# Editing a nanobody against a CHAT domain-containing protein

The surface this nanobody covers, on a CHAT domain-containing protein from Hymenobacter, is a largely hydrophobic patch of helices bordered by a more polar loop. Every structure and binding outcome here comes from computation rather than measurement.

Target: MLADIALLVLENPWDTPQRGTRRLSVLPFFEGLERIHGNMAVYHSTFHSLDGLREALDYDLRLTREPRQVLYVGSHGQGRMLKNIRFADLRKTVRERADRLEGVIISSCEICRNCEDLMDLVRGTGIRWAVGYKCPVSWFDSMLIELALLNALAEAPVSYKGNLDSLEVFFQEALQILNRDYVLDPAKGRLADNVTIVISSRSNAQPRVLAWPTAASGEPAE

Starting nanobody: QVQLQESGGGLVQAGGSLRLSCVASGRTYDIKFLVWFRQAPGKERKFVAAIVFDSTQYAESVKGRFTISRDNAKNTVHLQMNSLKPEDTAVYYCHSLDLRTFQQYWGKGTQVTVSS

Predicted complex (target, then binder):
Amino acid sequence: MLADIALLVLENPWDTPQRGTRRLSVLPFFEGLERIHGNMAVYHSTFHSLDGLREALDYDLRLTREPRQVLYVGSHGQGRMLKNIRFADLRKTVRERADRLEGVIISSCEICRNCEDLMDLVRGTGIRWAVGYKCPVSWFDSMLIELALLNALAEAPVSYKGNLDSLEVFFQEALQILNRDYVLDPAKGRLADNVTIVISSRSNAQPRVLAWPTAASGEPAE
Amino acid sequence: QVQLQESGGGLVQAGGSLRLSCVASGRTYDIKFLVWFRQAPGKERKFVAAIVFDSTQYAESVKGRFTISRDNAKNTVHLQMNSLKPEDTAVYYCHSLDLRTFQQYWGKGTQVTVSS
């Protein structure tokens, strides 16, 4: 089966390089999804600057053959900076290249501290959804959340993004396996308060912040 | 019905070594994705090491000292901990994720205590 989804994984390295060891990366986890889902192909590049990010987007986006594209941007974050990159500049860069993007994950601490940051990312573009974090989040906690969403996406019917109601149903179902009350950060609180998902559709000019599902079944999530 | 069981914890002096093992109960679950966490008293649970198929990842604080490996024949994942330090003292948990079903499995934890 030919892959349907290109997952573009762009990472600003998480750790200082050490002789004889490999850098920490989310790539193996996303490649795990690729091995499980025959309709997903993972593309990976690193960046160290805004210019490097632009080059990776321009080059890697042109090399993908899959009709659906999802962008993951991973970096340490603080004070609305992804290391040395202002979020506003990253947002502009992504928006300028958004015509093929279906969804965007900004995997960086505190970068999207209010919903307007993510809404501005998708507003007026073809992007259907974006994910970001309001608080500090551990490297692994963010990755697990992202794996859950991407796993659900790999199984989604094409119609999932047809309108805002379909997008909401899709995300609410995908999020049910996560524990909404899990504490992401002692000071900032729960997963449901600190993970922001914005949805948008062609039939609505205004994006919407997703309301997290209530835990209805009593199944333990973590 | 799948449960993970850690073993190999204990008390060791600084500079020593321990080998932790994580095994899945149940006949049908093949471990392909496993993560070790540790939690010190009063602290948050922290990532230590992961193995996903043949790829390994390590937290910066343990690189060069810890090695994660998988024994496919025994369906067991090991964490070899060398050059142990007092700050490695914690309860160590293994966590496995079935990437196809997204079912998560946790162990009950094993105590590692490193005395100075």

Numbering runs sequentially along each chain, without an antibody scheme. Edited residues always belong to the binder, and the residues they touch belong to the target. Each variant is built on and compared with the reference, the best design so far.

## The helical patch

Phe53Tyr and Leu99Phe alter residues that both touch Gly32, with Phe53 also against Arg35 and Leu99 against Ile36. Predicted binding after these edits deteriorates sharply. No reliable pose emerges, so neither enlargement can be singled out.

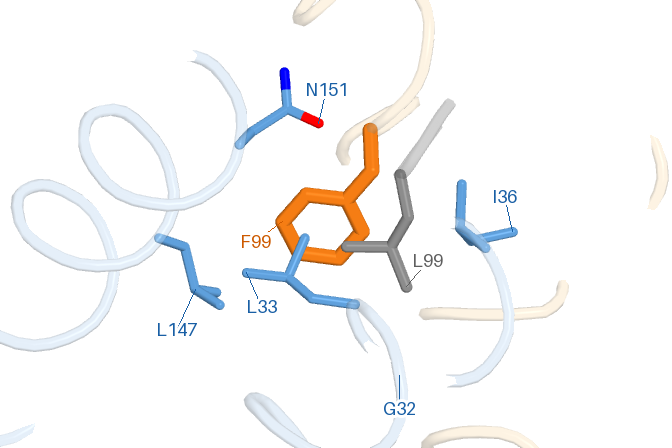
Leu99Phe overlaid on the reference pose near Gly32, Ile36 and Leu147, with the old side chain gray, the new one orange and target residues blue. Each close-up shows one of several predicted models, with close polar atoms joined by dashes; the text follows the consensus of the predictions, so the two can differ.

Thr28Gly changes a CDR1 residue with no lasting contact, and Phe102Met a CDR3 residue lying against Leu147, Ala148, Asn151 and Ile177. The predicted affinity exceeds that of the reference, and both edits carry forward. Met102 keeps all those partners, Gly28 has none, and binder Glu60 gains a hydrogen bond to target Gln18. Flexible methionine may fit better than a rigid ring, though glycine could also help the loop.

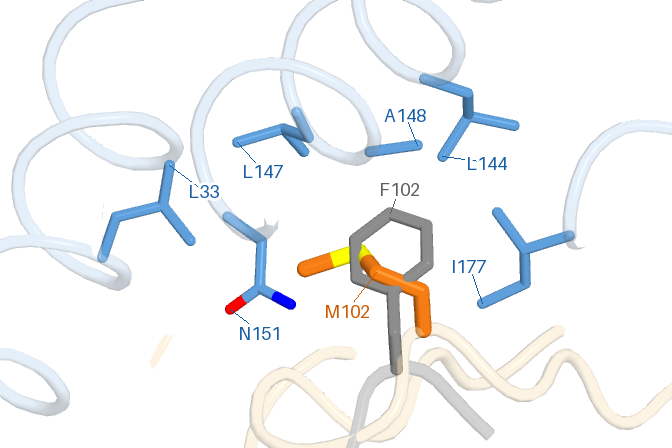
Phe102Met beside target Leu147, Ala148, Asn151 and Ile177.

Val52Phe, Gln57Ser, His95Trp and Arg100Phe come together. Val52 rests on Pro28 and Phe29; Gln57 touches both and Leu24, and hydrogen-bonds to the Ser25 backbone. His95 meets Phe140 and Leu144, and Arg100 meets Ile36. Following these edits, modelled binding is far weaker, with no dependable pose. The larger rings may crowd the interface, and serine may be too short for the hydrogen bond.

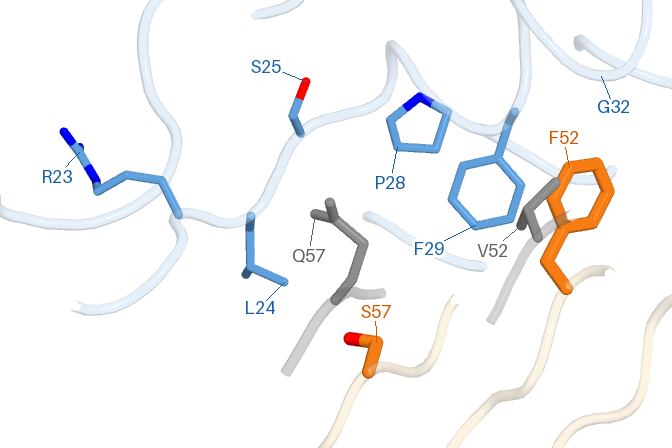
Val52Phe and Gln57Ser near target Leu24, Ser25, Pro28 and Phe29.

## CDR2 and CDR3

Asp54Gly and Thr56Ile change residues without stable contacts, while Arg100Lys alters the Ile36 contact and Met102Phe the one around Leu147. Computed binding deteriorates greatly. The pose is uncertain, leaving no contacts to explain why.

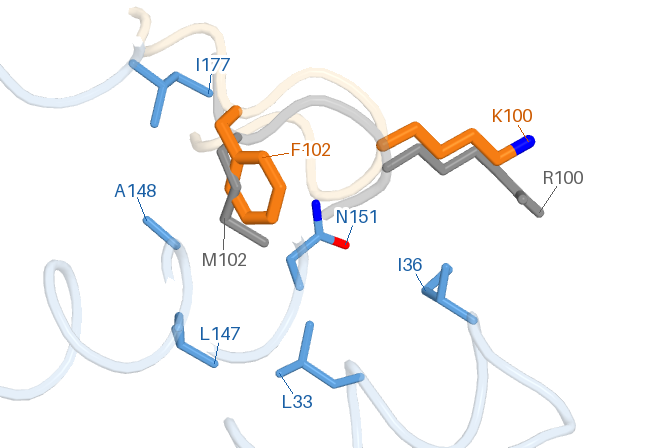
Met102Phe and Arg100Lys overlaid on the reference pose near target Ile36, Leu147 and Asn151.

Phe53Leu, Ser55Asn, His95Asn and Leu97Ala replace residues touching, respectively, Gly32 and Arg35, Pro28, Phe140 and Leu144, and, only lightly, Leu144 and Leu147. The expected affinity trails the reference by far, and the binder finds no clear placement. Most of these edits shrink side chains, which may leave gaps.

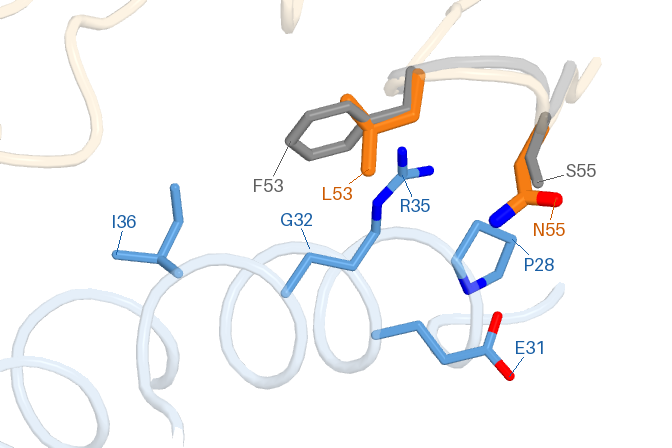
Phe53Leu and Ser55Asn overlaid on the reference pose near target Pro28, Gly32 and Arg35.

Arg100Lys and Met102Phe now appear alone, at the Ile36 contact and the site around Leu147. Following them, the binder is predicted to bind more weakly. Both new residues keep their predecessors' partners, so the contacts do not explain the drop, although it fits a preference for methionine at 102.

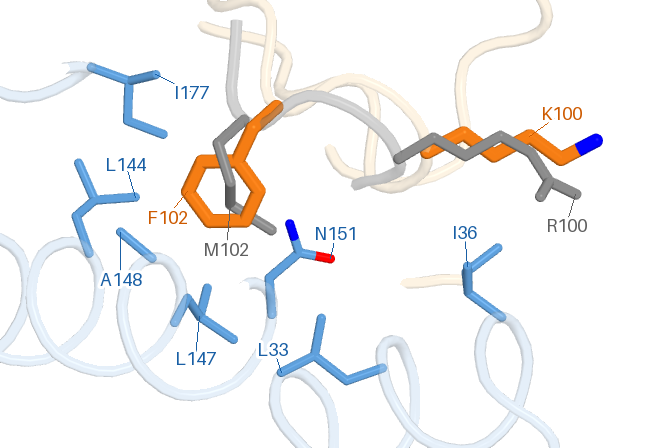
Met102Phe and Arg100Lys beside target Ile36, Leu147, Ala148 and Asn151.

## The hydrophobic center and its edges

Phe33Met replaces a ring touching Phe29, Phe140 and Leu147, and Arg100Asn shortens the residue on Ile36. Predicted binding remains comparable, and the reference stands. Met33 retains only Phe29, Asn100 grazes Ile36, and binder Ala50 loses Phe29. The lost contacts seem dispensable, or are offset in some unseen way.

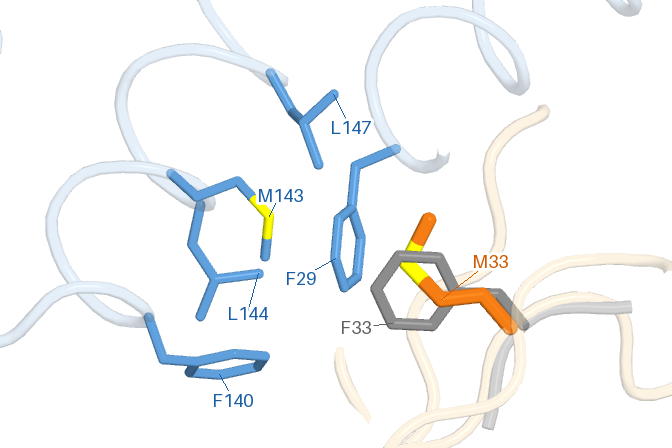
Phe33Met beside target Phe29, Phe140 and Leu147.

Phe33Met returns with Ser55Gly, Leu97Phe and Met102Tyr. Phe33 sits on Phe29, Phe140 and Leu147, Ser55 on Pro28; Leu97 brushes Leu144 and Leu147, and Met102 also adjoins Leu147. The modelled affinity falls far below the reference, without a settled pose. The new rings may compete for space near target Leu147.

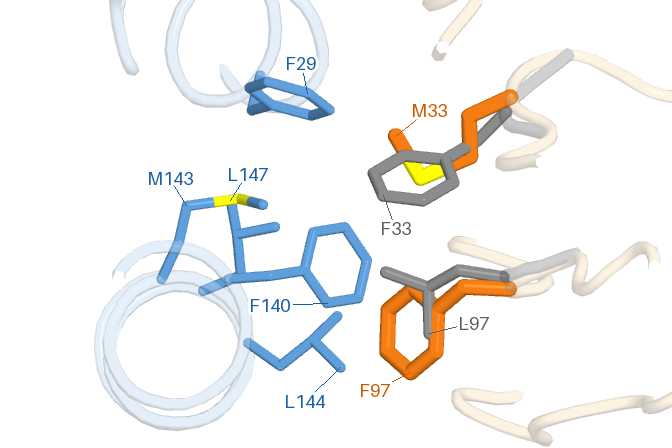
Phe33Met and Leu97Phe overlaid on the reference pose near target Phe29, Phe140, Leu144 and Leu147.

Val35Ile enlarges a residue against Phe140, and Met102His changes the one against Leu147 and Ala148. Following these edits, computed binding is much weaker and the pose unresolved. Isoleucine may be too bulky there, or histidine too polar.

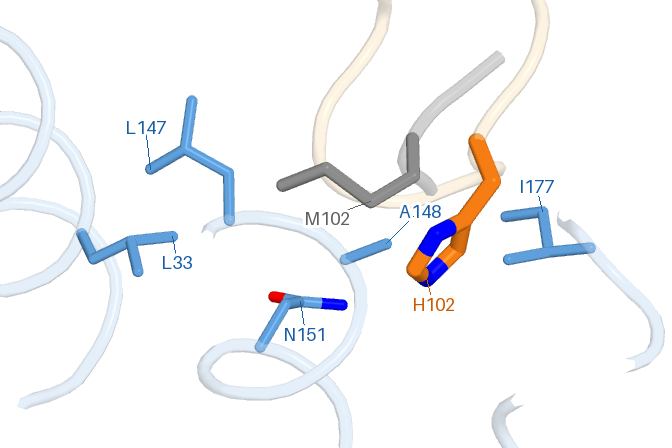
Met102His overlaid on the reference pose near target Leu147, Ala148 and Asn151.

Phe53Tyr adds a hydroxyl to the ring by Gly32 and Arg35, and Met102Phe restores the original residue by Leu147. Expected binding deteriorates steeply, with no trustworthy pose. Phe102 is again a suspect, but the starting design docks with it, so it is unlikely to be the whole explanation.

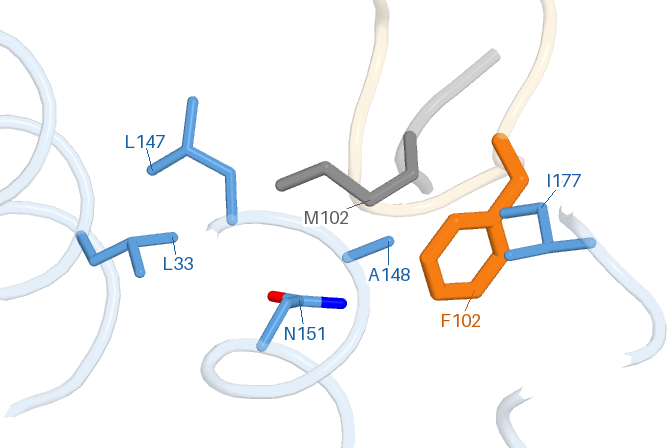
Met102Phe overlaid on the reference pose near target Leu147, Asn151 and Ile177.

Phe33Trp, Leu99Phe and Met102Trp enlarge residues on Phe29 and Phe140, Gly32 and Ile36, and Leu147, respectively; Tyr58Leu changes a faint Leu24 contact. The predicted affinity trails the reference badly, and no firm pose forms. The combined bulk may hold the surfaces apart.

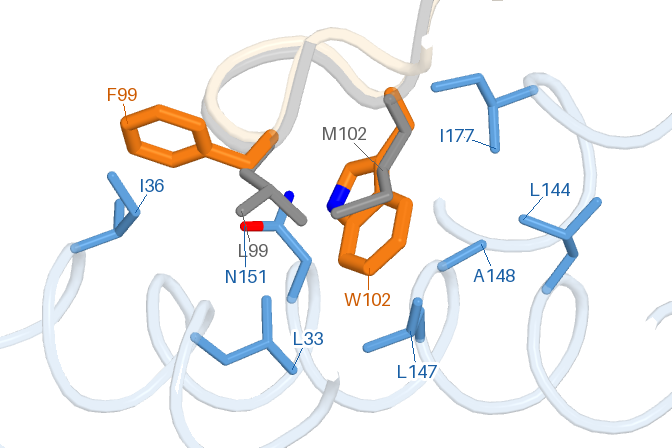
Met102Trp and Leu99Phe overlaid on the reference pose near target Ile36, Leu147 and Asn151.

## Around target Phe29 and Gly32

Val52Arg changes the residue on Pro28 and Phe29, and Thr101Val one that skims Ile177. Following these edits, modelled binding is far weaker, without a credible pose. A long, charged side chain plausibly suits this nonpolar spot poorly.

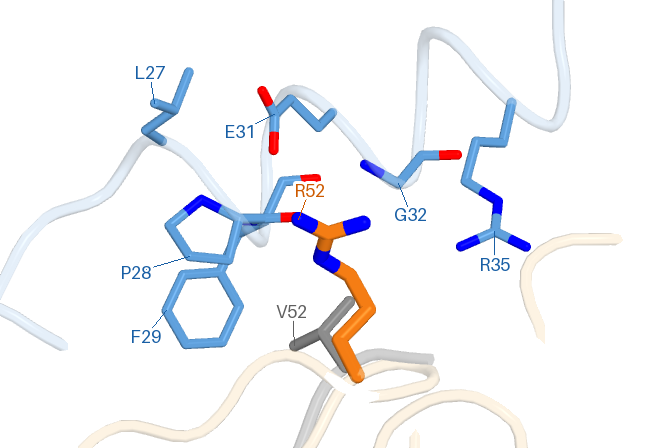
Val52Arg overlaid on the reference pose near target Pro28, Phe29 and Arg35.

Ala50Ser, Phe53Tyr, Tyr58Phe and Arg100Ile alter contacts with, in order, Phe29, Gly32 and Arg35, Leu24 (marginally), and Ile36. Computed binding deteriorates severely. With no reliable pose, the cause stays open.

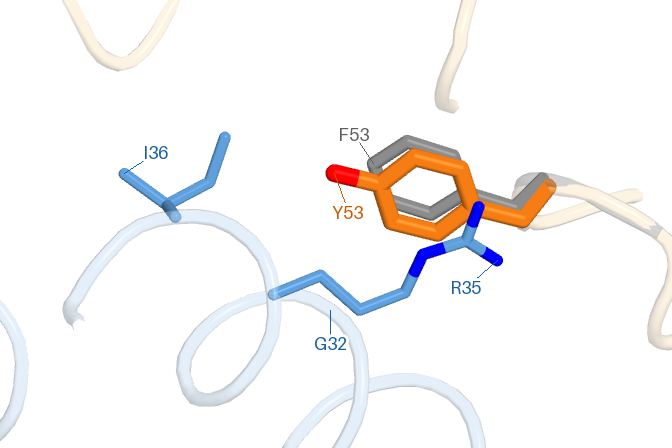
Phe53Tyr overlaid on the reference pose near target Gly32, Arg35 and Ile36.

Phe33Met, at the contact with Phe29, Phe140 and Leu147, is paired with Leu99Phe, at Gly32 and Ile36. The predicted affinity exceeds that of the reference, and both edits carry forward. Met33 keeps Phe29 and Phe140, while Phe99 keeps its partners and takes over Leu147. Slimming one residue may make room for the other's ring. The gain comes despite binder Ala50 losing Phe29 and binder Glu44 nearing the like-charged target Asp185.

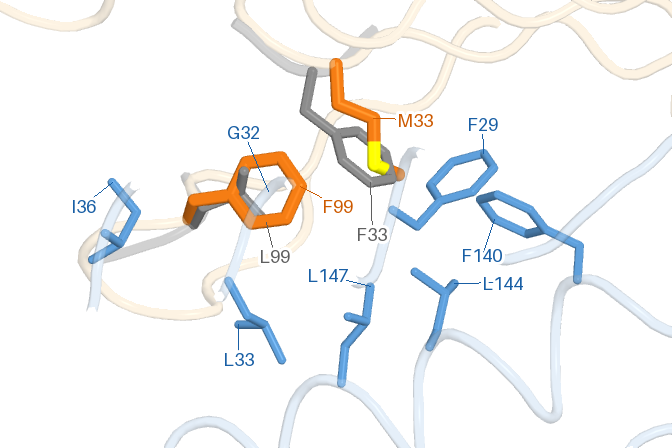
Leu99Phe and Phe33Met beside target Phe29, Ile36, Phe140 and Leu147.

Gln57Leu, Leu97Tyr, Phe99Leu and Thr101Val come next. Gln57 touches Leu24 and bonds to the Ser25 backbone, Phe99 spans Gly32, Ile36 and Leu147, Leu97 brushes Leu144 and Leu147, and Thr101 skims Ile177. Following these edits, expected binding is much weaker and the placement uncertain. Leucine cannot form Gln57's hydrogen bond, and losing the Phe99 ring may add to the cost.

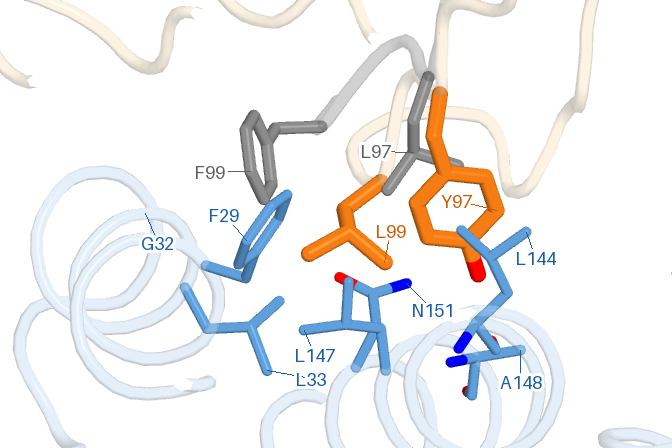
Phe99Leu and Leu97Tyr overlaid on the reference pose near target Gly32, Leu144 and Leu147.

## The rim and the Phe140 helix

Lys32Asn, Thr56Ile and Arg100Lys change residues with no steady contact in this reference, while Phe53Tyr alters the ring on Gly32 and Arg35. Predicted binding improves, and all four carry forward. Tyr53 keeps only Arg35, Lys100 reaches Ile36, and Asn32 and Ile56 make no lasting contact. Lysine's carbon chain may add useful packing, but no edit is isolated. Tyr53, Ile56 and Lys100 all appeared in poorer variants, so their value probably depends on context.

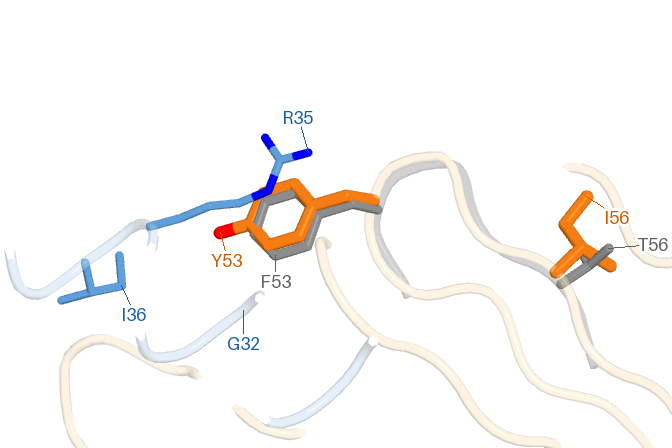
Phe53Tyr and Thr56Ile, with target Gly32, Arg35 and Ile36.

Met102Trp enlarges the residue on Leu147, Ala148 and Asn151, and Gln104Val changes one that grazes Leu144. The modelled affinity lags far behind the reference, with no dependable pose. Tryptophan may be too large for the site.

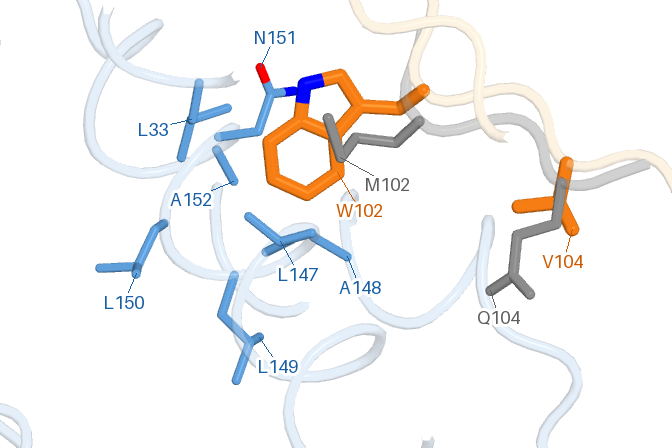
Met102Trp and Gln104Val overlaid on the reference pose near target Leu147, Ala148 and Asn151.

Val35Ile and Val52Glu replace the valines on Phe140 and on Pro28 and Phe29. Following these edits, computed binding is far weaker and the pose unresolved. Burying a carboxylate against nonpolar rings is probably costly, though Ile35 may contribute.

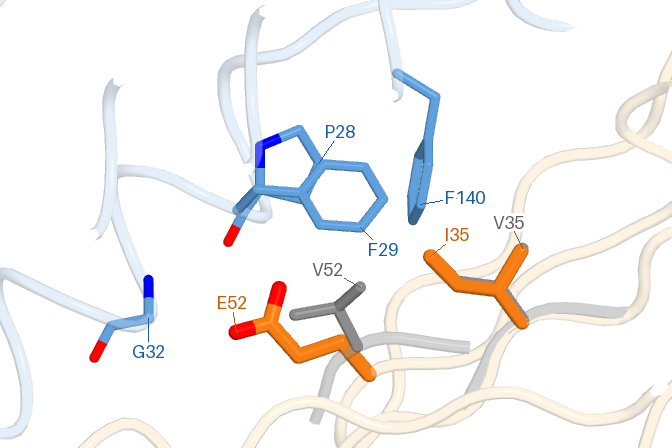
Val52Glu and Val35Ile overlaid on the reference pose near target Pro28, Phe29 and Phe140.

## What the target wants

The best design carries Thr28Gly, Lys32Asn, Phe33Met, Phe53Tyr, Thr56Ile, Leu99Phe, Arg100Lys and Phe102Met. Its modelled interface is confident, and its predicted binding far exceeds the start's.

Final nanobody: QVQLQESGGGLVQAGGSLRLSCVASGRGYDINMLVWFRQAPGKERKFVAAIVYDSIQYAESVKGRFTISRDNAKNTVHLQMNSLKPEDTAVYYCHSLDFKTMQQYWGKGTQVTVSS

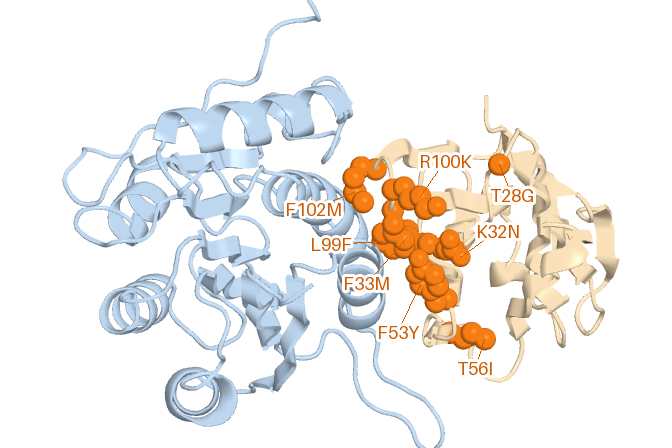
The final complex, target pale blue and binder pale orange, with side chains that differ from the start as orange spheres.

The predictions favor closely fitted, mostly hydrophobic cover of target Phe29 and Phe140. Binder Met33 touches both, Val35, Phe37 and His95 meet Phe140, and Val52 rests on Pro28 and Phe29. Phe99, paired with the slimmer Met33, covers Phe29, Gly32 and Ile36, while flexible Met102 suits Leu147, Ala148 and Asn151.

At the rim, binder Phe47 lies on Leu24 and Trp139, Tyr53 on Arg35 and Lys100 on Ile36. Polar anchors complete the interface: binder Gln57 bonds to the Ser25 backbone, Glu60 to Gln18 and Arg45 to Tyr182, and Lys63 forms a salt bridge with Asp15.

The predictions disfavor charge or bulk at binder position 52, rings at 102, isoleucine at 35 and loss of Gln57. Each of these was tried only alongside other edits, so the warnings apply most firmly to those combinations.